Target, a DUF1273 domain-containing protein from an Oscillospiraceae bacterium: MKSCTFIGHRDTPKEIEPILETALNDLIINKKVTKFYVGTHGSFDNMAQRVLGKLKKQYDWIDYSIVLAYIPKDKEEYKDYLETIYPDGLEKVPKKYAIIERNKWMIKKCDFLVCYVEHTFSNSYSFKEFAEKTERQFSICLIV

Starting design, a 73-residue minibinder: QPAIFVFDLNNLSESEEYFAAFIMGYIAQDYLEELKEAGGDDDDDEEEEEEDFEEAEKFFEEMLEIVKEKRKQ

The binder's strand paired with the target's strand at Leu113, Cys115 and Val117. Its first helix lay across target Ile7, His9, Arg10 and Ile100, and its second ran along the target helix bearing Tyr97, Lys104 and Ile107. All structures and binding outcomes here were computed, not measured.

## Mutant 1: F5Q, L9G, E62L

Binder Phe5 had packed against target Val117, binder Leu9 against target Ile107, Asp111, Phe112 and Leu113, and binder Glu62 had formed a salt bridge with target Lys104. The mutant was predicted to associate far less readily than the starting design, which remained the current lead. It could not be placed reliably on the target, so contacts could not explain the loss.

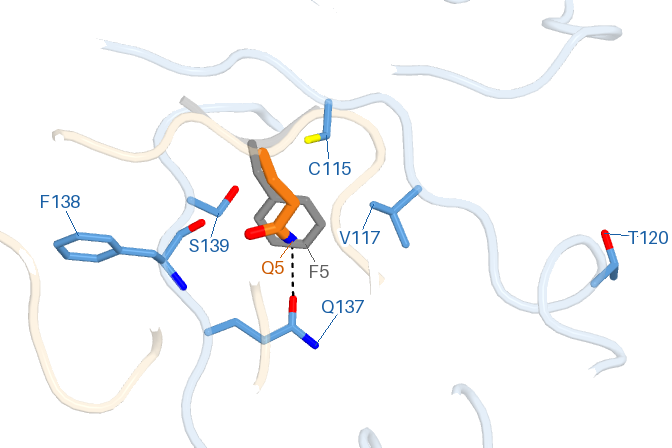
F5Q near target Cys115 and Val117, with the old side chain gray, the new one orange and target residues blue. The close-ups each come from a single predicted structure, whose polar contacts are dashed; the text follows the consensus of the predictions, so the two can differ.

## Mutant 2: L9G, I27Y

Binder Leu9 had rested against target Ile107, Phe112 and Leu113, and binder Ile27 against target Ile7 and Gly8. Together, the changes were predicted to worsen binding greatly. Binder Gly9 kept only its backbone bond to target Asp111. The tyrosine reached target His9 and Tyr116, but neighboring helix residues lost contacts. Lost leucine packing, crowding by the ring, or both may have been responsible.

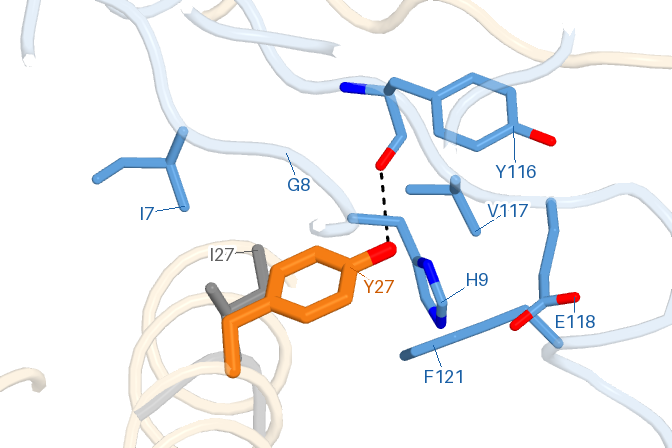
I27Y among target Ile7, Gly8, His9 and Tyr116.

## Mutant 3: A3V, F22Y

Binder Ala3 had paired with the backbone of target Val117, while binder Phe22 touched target Phe127 and Phe130. The mutant was modelled as about as good a binder as the current lead and was not kept. The valine lost the backbone bond, and the tyrosine moved to target Phe121, perhaps trading one aromatic contact for another.

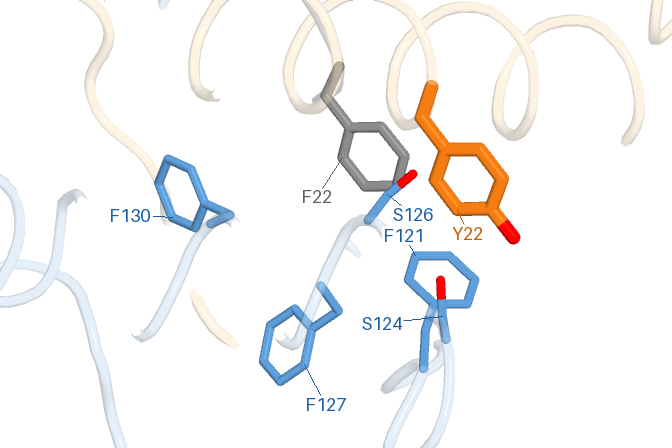
F22Y beside target Phe121, Phe127 and Phe130.

## Mutant 4: F5W, V67I

Binder Phe5 had paired with target Cys115 and leaned on target Val117; binder Val67 had no lasting target contact. The predicted grip neither tightened nor loosened, and the current lead stood. The tryptophan lost the side-chain packing but kept the backbone bond, which may have mattered more. The isoleucine stayed out of the interface.

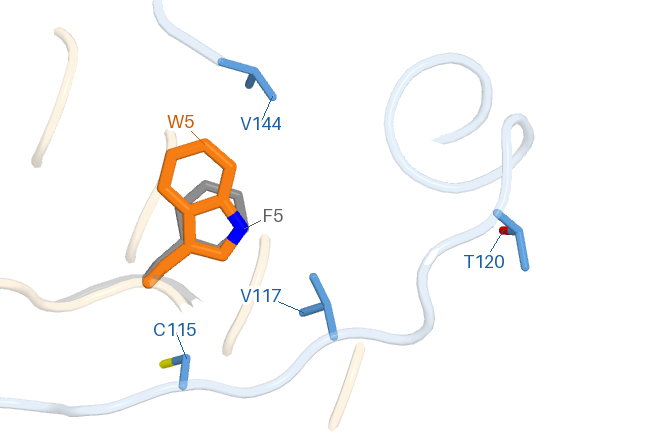
F5W beside target Cys115 and Val117.

## Mutant 5: P2V, A28V

Binder Pro2 had touched target Ile16, and binder Ala28 target Ile100. The mutant was expected to associate about as readily as the current lead and was set aside. Binder Val2 met target Tyr116, Glu118 and Val144, while binder Val28 kept the alanine's partner. Binder Ile4 exchanged target Phe44 and Tyr116 for Cys141, so gains and losses may have cancelled.

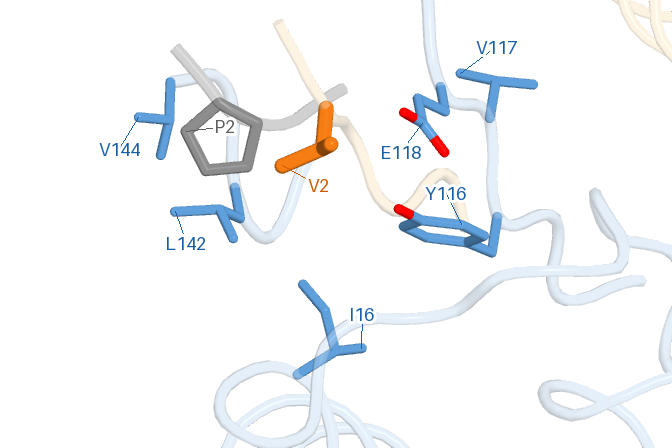
P2V near target Ile16, Tyr116 and Val144, with the old binder laid onto the new pose.

## Mutant 6: Y31S, L32I

Binder Tyr31 had hydrogen-bonded to the backbone of target Gly8 and touched target His41 and Ile99. Binder Leu32 had lain against target Lys96, Tyr97 and Ile100. The changes tended to leave predicted binding alone and were not kept. The isoleucine preserved the leucine's contacts while the serine only grazed the target, suggesting that the ring was dispensable.

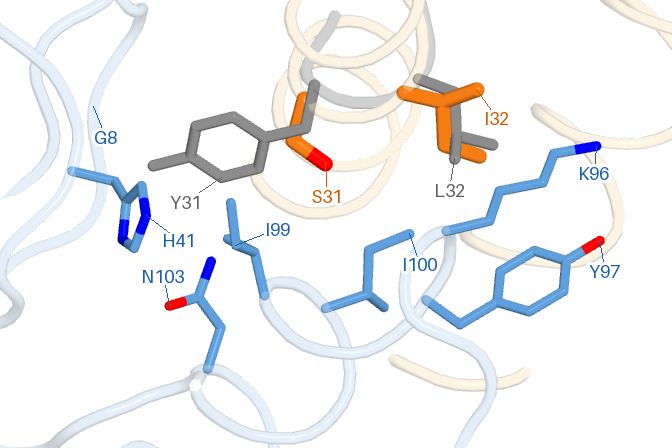
Y31S and L32I near target His41, Tyr97, Ile99 and Ile100.

## Mutant 7: V6A, F7Q, L32M

Binder Val6 had touched target Leu27, binder Phe7 target Leu113 and Cys115, and binder Leu32 target Lys96, Tyr97 and Ile100. This was predicted to be a far worse binder than the current lead. The methionine kept the leucine's contacts, but both strand positions lost their packing, although binder Gln7 still paired with the backbone of target Leu113. Stripping hydrophobic side chains from the strand was the likely cost.

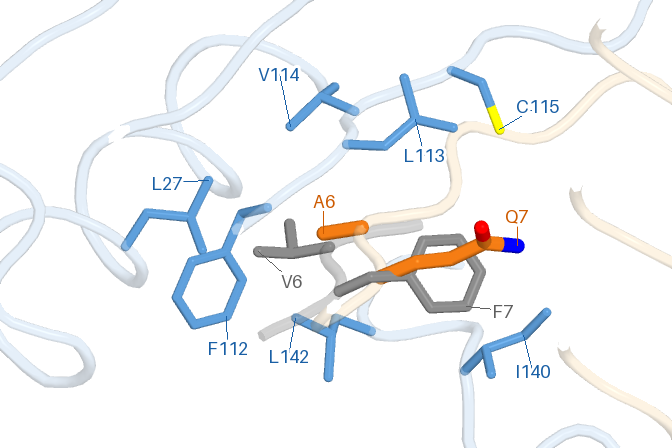
V6A and F7Q beside target Leu27, Leu113 and Cys115.

## Mutant 8: F7L, Y31R

Binder Phe7 had spanned target Leu113 and Cys115, and binder Tyr31 had met target Gly8, His41 and Ile99. The modelled grip loosened relative to the current lead. The arginine gained a salt bridge with target Asp45, but the leucine no longer reached target Cys115. Leucine may have replaced the ring only partly, though neither change was tested alone.

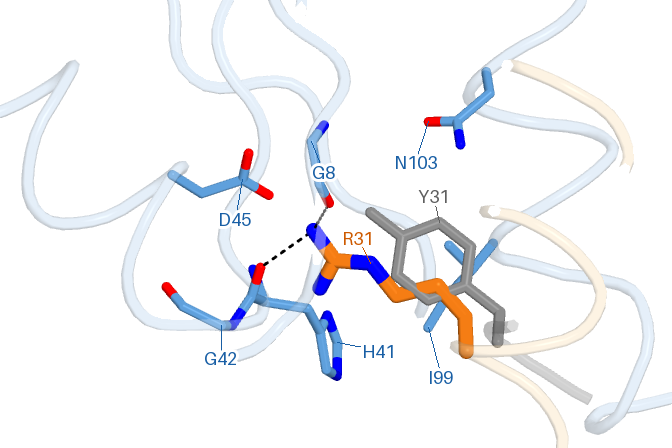
Y31R among target Gly8, His41, Asp45 and Ile99.

## Mutant 9: F53V, E55R, E57D

On the binder's second helix, Phe53 had touched target Glu129, Glu55 had hydrogen-bonded to target Tyr97, and Glu57 had brushed target Lys133. The mutant was predicted to associate about as readily as the current lead, which stayed. All three positions largely lost touch with the target, so their original contacts probably contributed little.

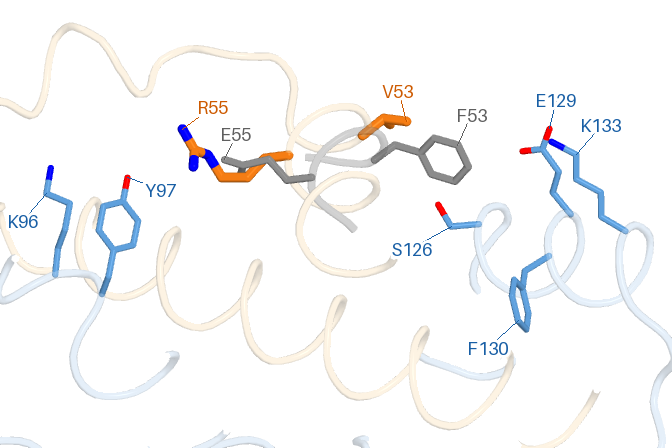
F53V and E55R near target Tyr97, Glu129 and Lys133.

## Mutant 10: D30K, E34Q

Binder Asp30 had touched target His9 and formed a salt bridge with target Arg10; binder Glu34 had met target Arg10 and His41. The changes left computed binding about the same and were dropped. The lysine kept only target His9 and the glutamine only target Arg10. Binder Glu37 also lost its bridge to that arginine, suggesting these charge pairs added little.

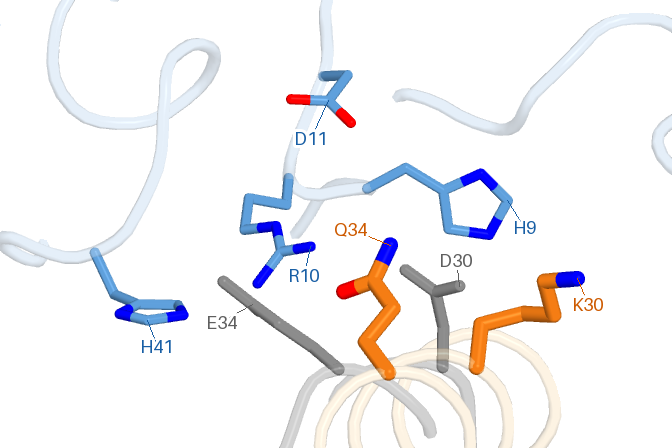
D30K and E34Q beside target His9, Arg10 and His41.

## Mutant 11: A3R, F7R, D30E

Binder Ala3 had paired with target Val117, binder Phe7 had covered target Leu113 and Cys115, and binder Asp30 had bridged to target Arg10. The mutant was modelled as a far worse binder than the current lead. Both arginines kept their backbone bonds, but the packing at position 7 vanished, and the glutamate traded the bridge for a hydrogen bond to target His9. Since mutant 10 tolerated losing that bridge, a charge at hydrophobic position 7 was the likelier cause.

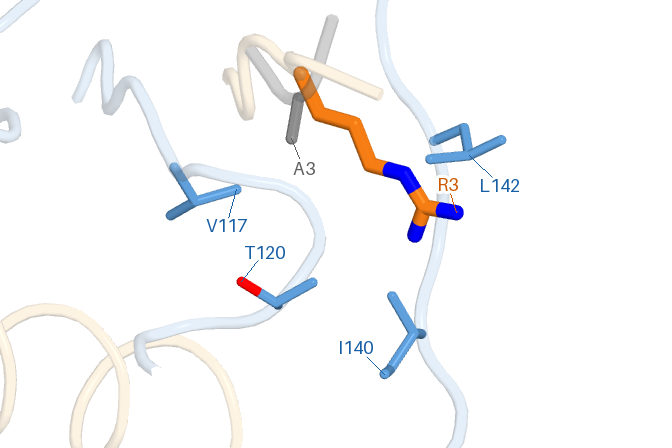
A3R near target Val117, Thr120, Ile140 and Leu142.

## Mutant 12: F22S, I23L

Binder Phe22 had rested on target Phe127 and Phe130, and binder Ile23 on target Cys115 and Val117. The predicted grip was essentially unchanged, and the current lead stood. The leucine kept the isoleucine's partners, while the serine scarcely reached target Phe127. A ring at binder position 22 therefore seemed optional.

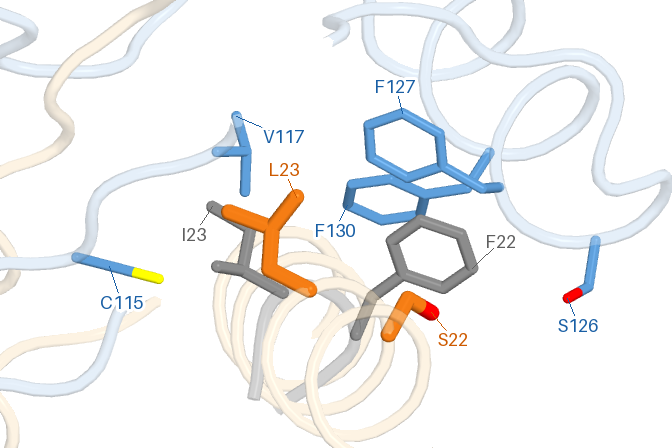
F22S and I23L near target Cys115, Val117, Phe127 and Phe130.

## Mutant 13: Y18R, Y26S, F53Q

Binder Tyr18 had touched target Phe138, binder Tyr26 target His9 and Ser124, and binder Phe53 target Glu129. The mutant was expected to associate about as readily as the current lead and was not adopted. The arginine lay against target Phe130, the serine hydrogen-bonded to target His9, and the glutamine found no steady partner. None of these binder rings appeared essential.

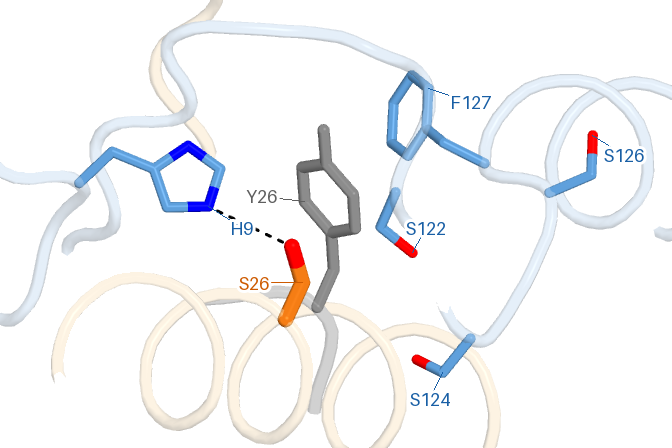
Y26S beside target His9, Ser124 and Phe127.

## Mutant 14: E34Y, E55Y

Binder Glu34 had touched target Arg10 and hydrogen-bonded to target His41, while binder Glu55 had hydrogen-bonded to target Tyr97. The pair was predicted to improve binding, and this mutant became the current lead. Binder Tyr34 touched only target Arg10, but binder Tyr55 packed against target Tyr97, Ile100 and Glu101 and hydrogen-bonded to the last. Binder Glu48 and Asp52 also gained salt bridges with target Lys96. A ring with a polar tip plausibly suited the mixed surface facing position 55, though its effect was not isolated.

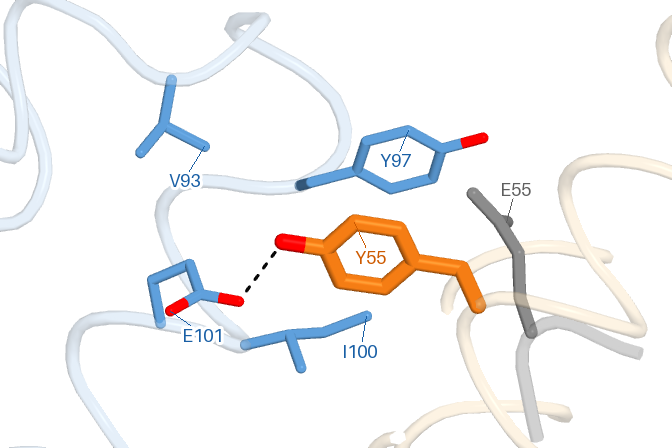
E55Y near target Tyr97, Ile100 and Glu101, with the old binder laid onto the new pose.

## Mutant 15: F5Y, E48D

Binder Phe5 had engaged target Cys115 and Val117, and binder Glu48 had bridged to target Lys96. The mutant was predicted to bind about as well as the current lead and was not kept. The tyrosine reproduced the phenylalanine's contacts. The shorter aspartate lost the bridge, which was apparently of minor value.

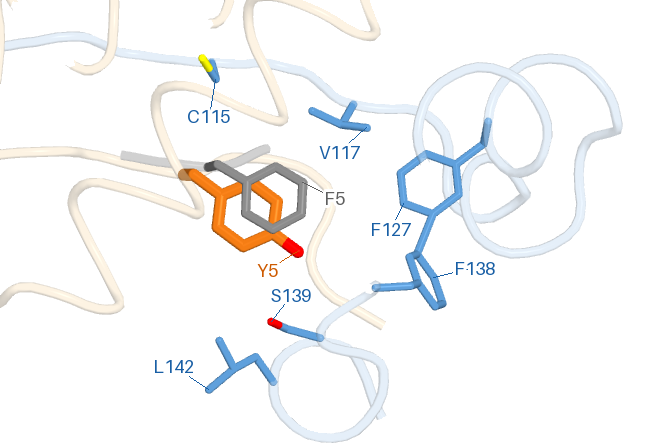
F5Y beside target Cys115, Val117 and Leu142.

## Mutant 16: P2D, A28I, Y55Q

In the current lead, binder Pro2 had no steady partner, binder Ala28 touched target Ile100, and binder Tyr55 covered target Tyr97, Ile100 and Glu101. The computed grip loosened, and the changes were discarded. The aspartate gained hydrogen bonds to target Tyr116 and His119, and the isoleucine stayed on target Ile100, but the glutamine kept only target Tyr97. Losing the ring was a plausible cause, though the added charge or bulk could have contributed.

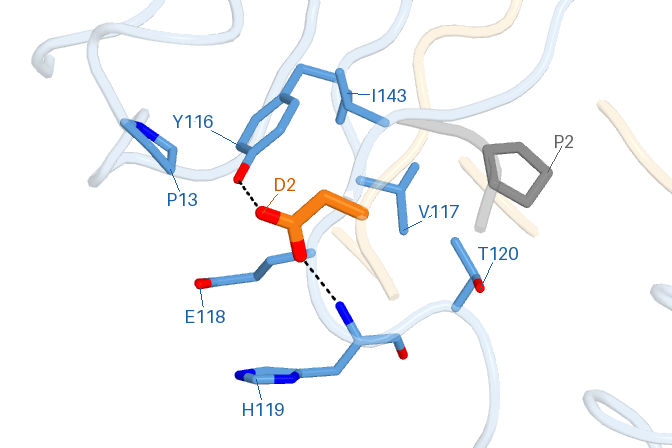
P2D near target Tyr116, Glu118 and His119, with the old binder laid onto the new pose.

## Mutant 17: Q1G, P2G, Y26S

Binder Gln1 had skimmed target His119, binder Pro2 lacked a steady contact, and binder Tyr26 lay against target His9 and Phe121. The mutant was predicted to associate more readily than the current lead and replaced it. The backbone of binder Gly1 hydrogen-bonded to target Tyr116 and His119, while binder Gly2 made only glancing contacts. The serine hydrogen-bonded to target His9 and still touched target Phe121. Because Y26S had also appeared in a neutral mutant, a more flexible terminus may have supplied the gain, but no mutant isolated it.

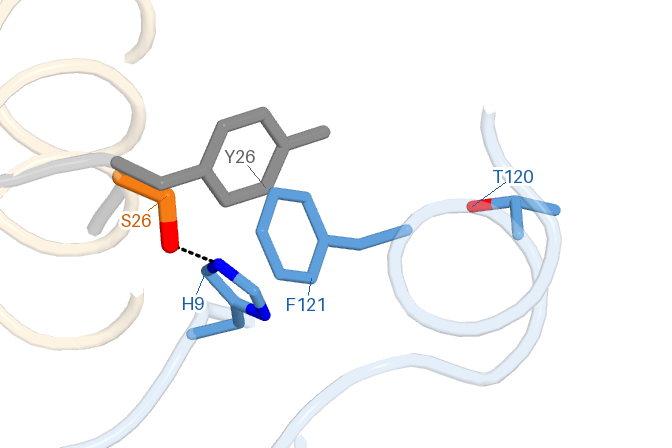
Y26S beside target His9, Thr120 and Phe121.

## The resulting design

Mutant 17 was the best overall, carrying Q1G, P2G, Y26S, E34Y and E55Y. It was predicted to bind far better than the starting design, with a confidently modelled interface.

Final sequence: GGAIFVFDLNNLSESEEYFAAFIMGSIAQDYLEYLKEAGGDDDDDEEEEEEDFEYAEKFFEEMLEIVKEKRKQ

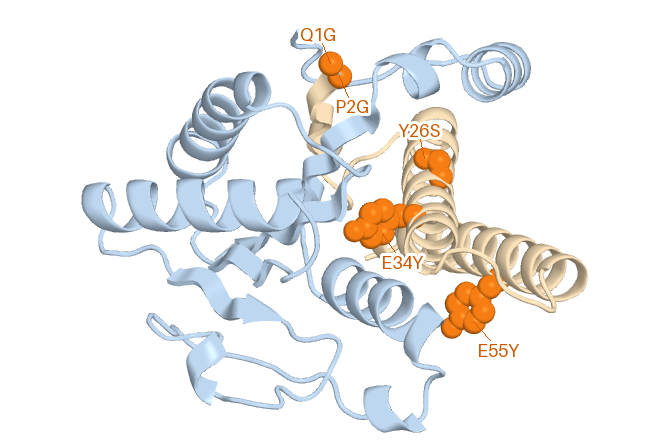
The final complex, with the target pale blue, the binder pale orange and side chains that differ from the start as orange spheres.

The predictions favored a binder strand whose backbone at positions 3, 5 and 7 paired with target Val117, Cys115 and Leu113. Pairing alone did not seem sufficient. Every mutant that replaced binder Phe7 or Leu9 fared worse, although always alongside other changes. The preferred pattern was a ring at 7, leucine at 9, and aliphatic side chains at 4 and 6 facing target Ile16, Ile19 and Leu27.

On the helices, the best models kept binder Ile23, Met24 and Ile27 against the target's strands. They favored tyrosine at binder position 55, over target Tyr97 and Ile100, which arrived with binder Tyr34, and glycines at 1 and 2, which arrived with binder Ser26. Binder position 5 accepted any of phenylalanine, tyrosine and tryptophan, while the rings at 18, 22, 31 and 53 and the salt bridges to target Arg10 looked dispensable. The predictions argued against polar or charged residues at 7 and glycine at 9 and, less certainly, against shrinking position 6 or placing a bulky ring at 27.